# Substitutions in a minibinder against a 14-3-3 protein

Our target is a 14-3-3 domain-containing protein from Boreoeutheria: MEKTELIQKAKLAEQAERYDDMATCMKAVTEQGAELSNEERNLLSVAYKNVVGGRRSAWRVISSIEQKTDTSDKKLQLIKDYREKVESELRSICTTVLVSVERERF

We start from this 91-residue minibinder: SLLIFALKILVHALFGDPDDRPEDPRYSDFYISIVVEMFQRVMRNSGATLEELEEFMEDFLEDVERGPYSRRNKRQTRRRGEEALRRLRAQ

Predicted structure:
């Protein structure tokens, strides 16, 4: 997909508050290898700040529920597993961004 | 470099706005571990200069030291960050 089209999609995704889609578009722009303009750097920043921020907010909600859950409650392990899933997503998001930027050089 | 720019975006996003929420020690441990992991990945890559990597880690350690983190988190972050810097300088 052409860079201009990816940028247009990223802006639409931002307006629709679909930040995972926005991040996917900006990741694809980064992977094309050209240096990013100031506008493209800003779009990349907005996308990933929101994507990470959403998972951070989810983590806090789940952690609060975990702290309020009795240690003998059978649901406690499910809650911990879900928190760890969100943590895994955060790690994956960070790795994905760094890999995309590294790849443009090799 | 774009690699350092990406790293700064991720750190800022993971850190969040300190004025909005009290620090949760479990999130601080998790957040710091991710930052060190990202730094180690970037350190093994030729995409960032030694100077850029040193500046990033020094700024990060200073931010953690000034932040609302526990003494344990601050101490462990300093140890891990200084070790990473020693390894970087020995390359």
């Amino acid at each position: 997909m052409e860079k201009t089209e990816l940028i247009q999609k990223a802006k639409l995704a931002e307006q629709a508050e679909r930040y995972d889609d926005m991040a996917t578009c900006m990741k694809a722009v980064t992977e094309q290898g050209a240096e990013l303009s100031n506008e493209e750097r800003n779009l990349l920043s907005v996308a990933y700040k929101n994507v990470v921020g959403g998972r951070r907010s989810a983590w806090r909600v789940i952690s609060s529920i975990e702290q309020k859950t009795d240690t003998s409650d059978k649901k406690l392990q499910l809650i911990k597993d879900y928190r760890e899933k969100v943590e895994s997503e955060l790690r994956s998001i960070c790795t994905t961004v760094l890999v995309s930027v590294e790849r443009e050089r090799f | 470099s774009l690699l350092i720019f990406a790293l700064k975006i991720l750190v800022h996003a993971l850190f969040g706005d300190p004025d909005d929420r009290p620090e949760d020690p479990r999130y601080s441990d998790f957040y710091i571990s991710i930052v060190v992991e990202m730094f180690q990945r970037v350190m093994r890559n030729s995409g960032a200069t030694l100077e850029e990597l040193e500046e990033f880690m020094e700024d990060f350690l200073e931010d953690v030291e000034r932040g609302p983190y526990s003494r344990r988190n601050k101490r462990q972050t300093r140890r891990r960050g200084e070790e990473a810097l020693r390894r970087l300088r020995a390359q």

Every structure and outcome we discuss is a computed prediction, and none rests on a measurement.

## N45R

We begin in the binder's helix 2 with N45R, and predicted binding is essentially unchanged. N45 rests against target E102, and arginine adds a salt bridge to it without apparent benefit. The starting design remains our reference, the best so far, on which each new variant is built.

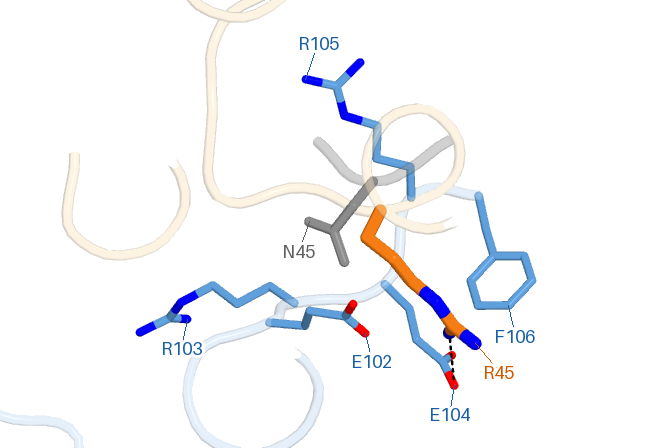
N45R, with the old side chain in gray, the new one in orange, and target residues E102 through F106 in blue. In every panel, a dashed line is a polar contact in that particular model; the text counts only contacts that most of the models share.

## N45D

The opposite charge, N45D, also ranks about the same. Aspartate still touches target E102 despite their like charges, and binder A6 gains contact with target V101. Charge seems to matter little here, and N45 stays.

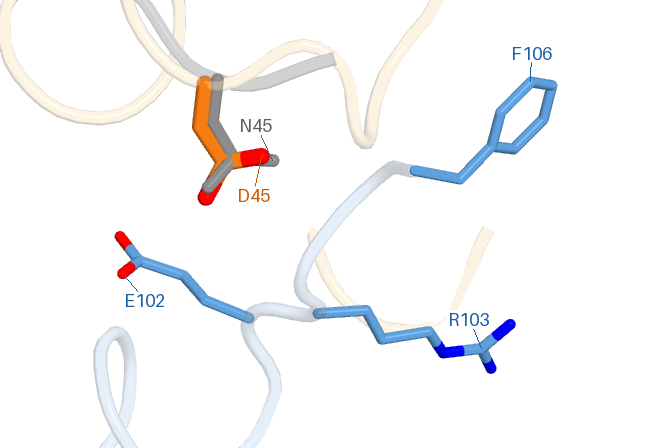
N45D beside target E102, R103 and F106.

## I9M

In helix 1, I9M is predicted to bind more tightly. Isoleucine lies against target L44 and S45, while methionine keeps both and reaches Y48. Its longer, flexible chain probably fits this surface more fully. This variant becomes the reference.

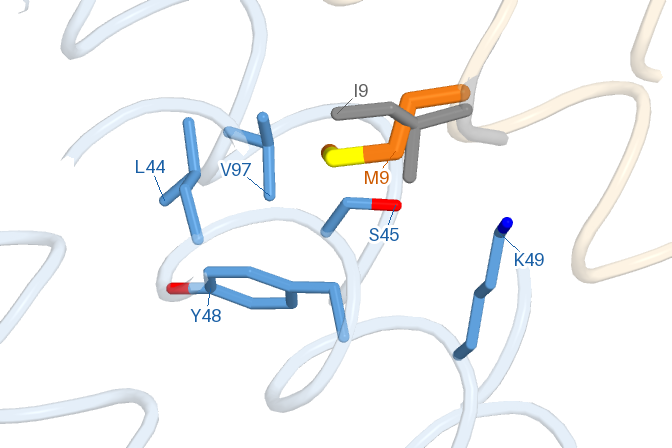
I9M with target L44, S45 and Y48.

## F5K

One turn earlier, F5K ranks worse. The phenylalanine ring lies against target R41, whereas lysine finds no lasting partner. Binder L2 also loses target L36, and binder M9 loses target L44. Replacing a ring with a positive charge near arginine plausibly loosens this whole stretch, and we keep F5.

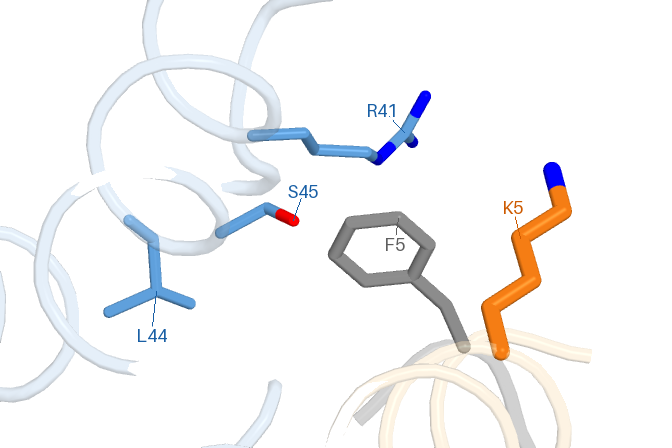
F5K near target R41, L44 and S45.

## R26V

R26V, in helix 2, leaves predicted binding about where it was. Valine keeps arginine's contact with target W59. It gives up the hydrogen bond to S63 and the salt bridge to E66, but escapes the like charge of target R83.

Nearby, binder L14, F30 and Y31 gain contacts while D20 and D24 lose them. These changes may offset one another, and the reference stands.

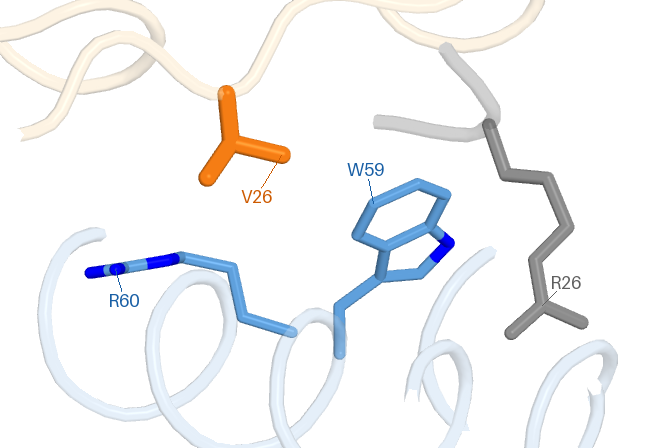
R26V with target W59 and R60, the old binder overlaid on the new pose.

## P22W

In the loop between helices 1 and 2, P22W makes no real difference to the ranking. Tryptophan touches target R60 as proline does, and binder D17 gains a salt bridge to target K49. The extra bulk finds no new partner, and P22 stays.

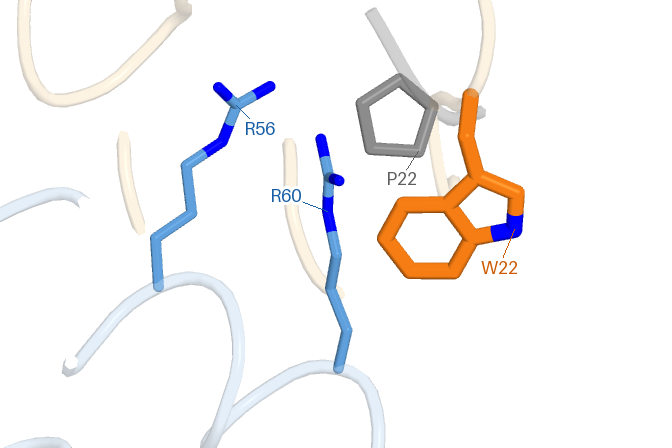
P22W alongside target R56 and R60.

## F30L

Back in helix 2, F30L improves predicted binding. Phenylalanine contacts target E87, L90 and R91, while the smaller leucine sits against W59 and E87. Binder D20 and Y27 lose contacts with target R60 and R56, respectively.

Farther away, the backbones of binder L2 and L3 gain hydrogen bonds to target E104, and L3 also nestles against it. Leucine may let the whole binder settle differently. We carry F30L forward with I9M.

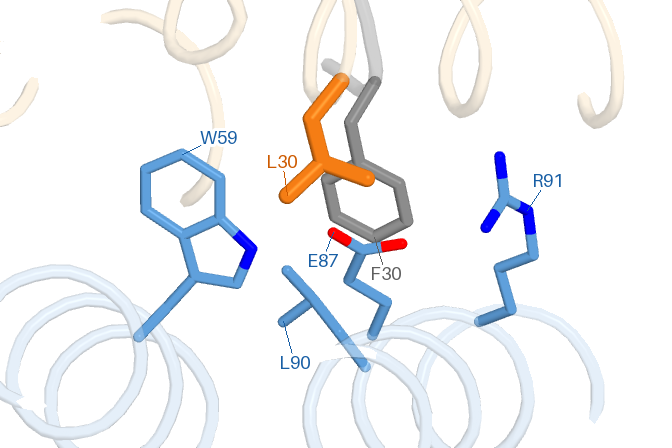
F30L among target W59, E87, L90 and R91.

## F5D

With F5D in helix 1, the binder is predicted to bind more weakly. Aspartate forms a salt bridge with target R41, but the ring's packing is gone. Binder L2 and L3 also let go of target E104, although binder D20 and P22 gain contacts.

Since both charges fare worse at position 5, the broad aromatic face is probably what suits R41. The reference keeps F5.

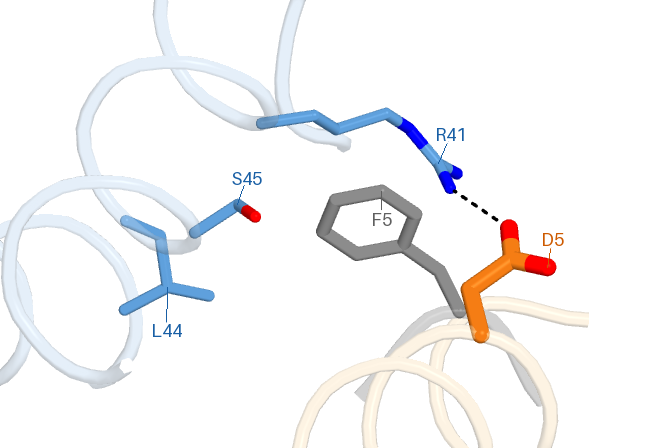
F5D with target R41, L44 and S45.

## D20W

The loop substitution D20W ranks level with the reference. Aspartate has no stable target contact here, and tryptophan reaches target R60. A touch from a potentially mobile loop may be worth little, and we leave it behind.

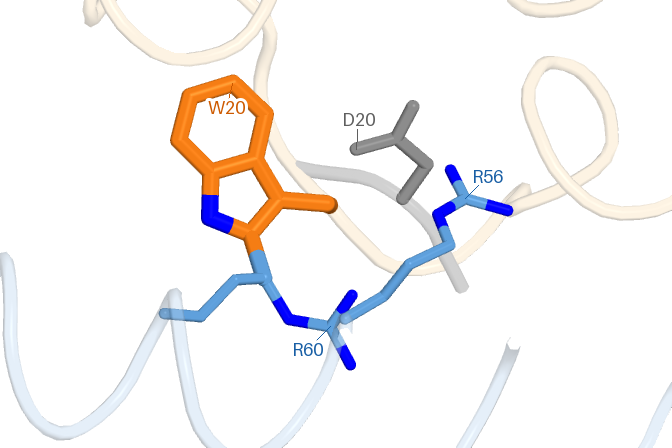
D20W near target R56 and R60.

## A13F

Predicted binding is also unchanged by A13F, in helix 1. Alanine touches target V52, and its backbone hydrogen-bonds to R56. Phenylalanine retains both and spreads across target S45, Y48 and K49.

Binder S1 gains a hydrogen bond to target E104, but binder L14 loses target V52. There seems to be room for a ring without a net reward, so A13 stays.

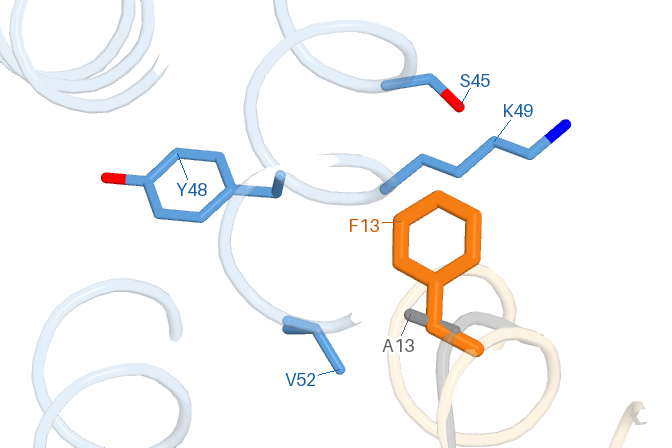
A13F beside target S45, Y48, K49 and V52.

## A13E

At the same position, A13E is less likely to bind, by the model. Glutamate keeps alanine's contacts and touches target K49 without forming a salt bridge. Binder L2 and L3 lose target E104, while binder D20 and P22 gain contacts.

Because phenylalanine fits, size is an unlikely culprit, and the cost may come from partly burying an unpaired charge. We keep alanine.

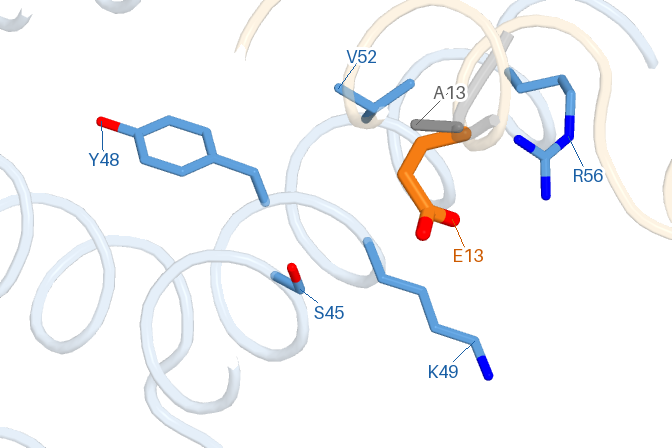
A13E with target K49, V52 and R56.

## D20N

Removing a loop charge with D20N has no appreciable effect on predicted binding. Neither aspartate nor asparagine holds on to the target, which fits the tolerance we saw with tryptophan. The reference stands.

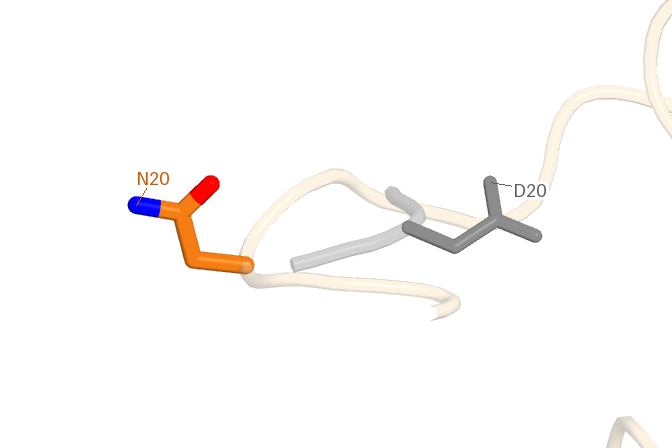
D20N, with the old binder overlaid on the new pose and no target residue near enough to draw.

## L3V

Near the start of helix 1, L3V ranks about the same. Leucine touches target V101, E104 and F106. The shorter valine loses F106 and the backbone hydrogen bond to E104, but its remaining packing apparently suffices. L3 stays in the reference.

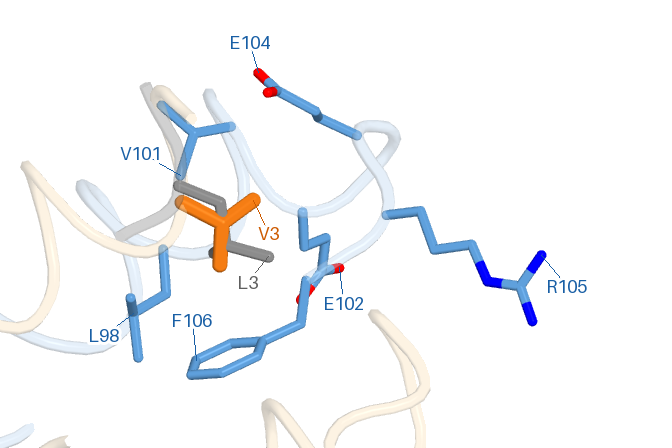
L3V near target V101, E104 and F106.

## R26V again

We return to R26V, now with L30 in place, and predicted binding is reduced. Arginine only grazes target W59 and S63 in this reference, while valine rests against W59, so the local contacts do not explain the drop.

Binder L7 gains target L98, but binder L2 and L3 again lose target E104, suggesting a shift in how the binder sits. We keep R26, and note that a substitution tolerated in one background can be costly in another.

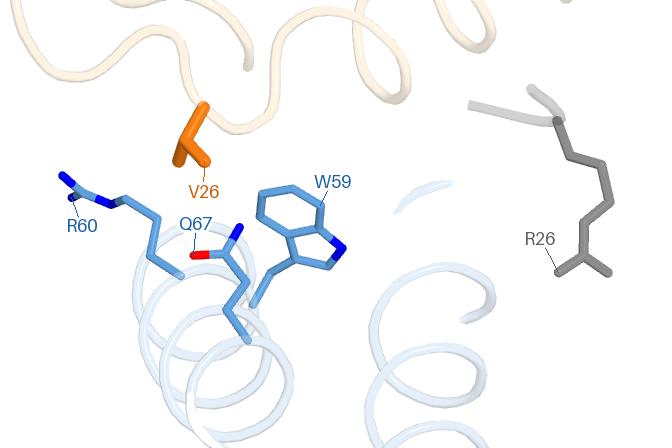
R26V with target W59, R60 and Q67, the old binder superimposed on the new pose.

## Y27E

Next door in helix 2, Y27E is predicted to bind more tightly. Tyrosine lies against target W59 and R60 and hydrogen-bonds to R60. Glutamate preserves the packing and replaces that hydrogen bond with a salt bridge, while binder S1 gains a hydrogen bond to target E104.

Pairing charges without sacrificing packing is a plausible source of the gain. Y27E joins I9M and F30L in the reference.

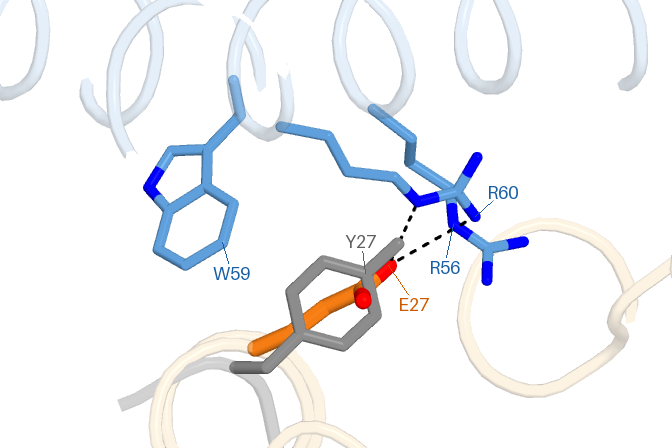
Y27E beside target R56, W59 and R60.

## L14Y

Toward the end of helix 1, L14Y leaves the ranking much the same. Both side chains contact target V52, L90 and C94. Tyrosine adds hydrogen bonds to the backbone of L90 and C94, but loses leucine's backbone bond to target R56.

Other contacts trade places too: binder D19 gains a salt bridge with target R60 as binder D17 loses one with R56. The exchange looks roughly even, and L14 stays.

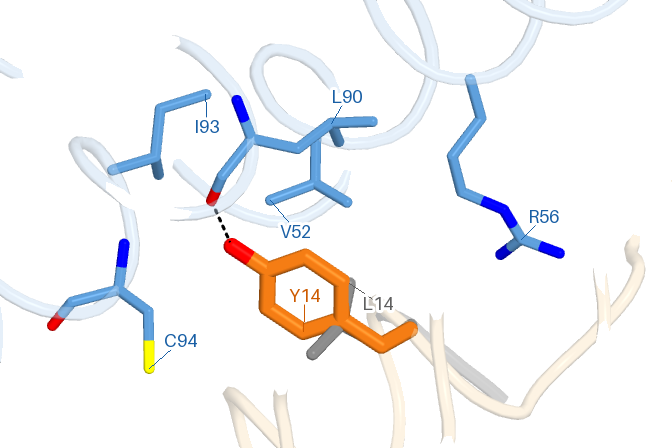
L14Y among target V52, R56, L90 and C94.

## F5Y

With F5Y in helix 1, predicted binding is unchanged. Tyrosine keeps a ring against target R41, hydrogen-bonds to its backbone and touches S45, while binder A13 gains target K49. This supports the idea that the ring is what counts, with the hydroxyl adding little. The reference retains F5.

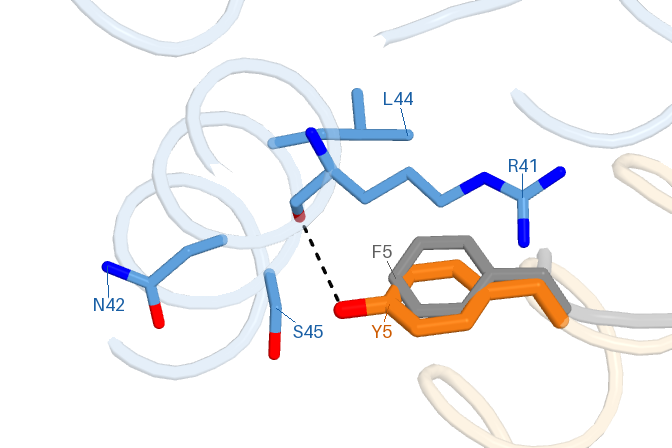
F5Y with target R41, N42, L44 and S45.

## I9M, F30L and Y27E together

The best design overall carries I9M, F30L and Y27E. It ranks far better than the start, and its interface is predicted with confidence.

Here is its sequence: SLLIFALKMLVHALFGDPDDRPEDPRESDLYISIVVEMFQRVMRNSGATLEELEEFMEDFLEDVERGPYSRRNKRQTRRRGEEALRRLRAQ

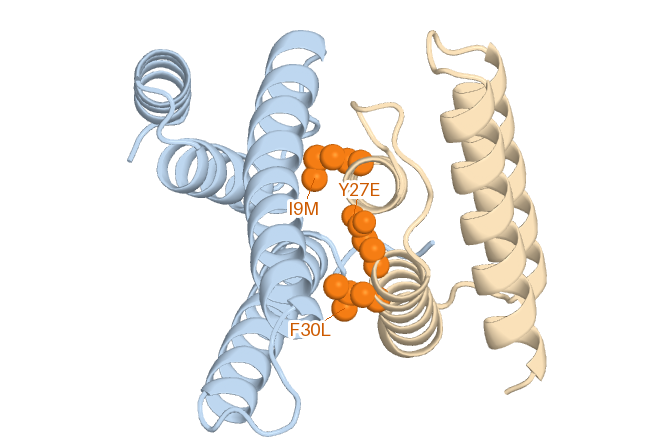
The final complex, with the target in pale blue, the binder in pale orange, and side chains that differ from the start as orange spheres.

So what does this target want? Along binder helix 1, the predictions favor an aromatic ring at position 5 against target R41, and a long, flexible hydrophobic side chain at 9 that reaches Y48. Position 13 does best uncharged, and binder L10 and L14 cover the nonpolar surface around target C94.

On helix 2, they favor glutamate at 27 for target R60, and leucine over phenylalanine at 30. With that leucine present, arginine at 26 is preferred to valine. Binder I34, M38 and V42 extend the modelled hydrophobic face, while binder E37 and R41 pair with target R91 and E102, though no variant tests these positions.

The predictions argue against charge at binder position 5 and glutamate at 13. They also suggest keeping the binder's N-terminus against target E104, since several weaker variants lose contact there. Extra bulk at loop positions 20 and 22, or a charge at 45, brings no predicted gain.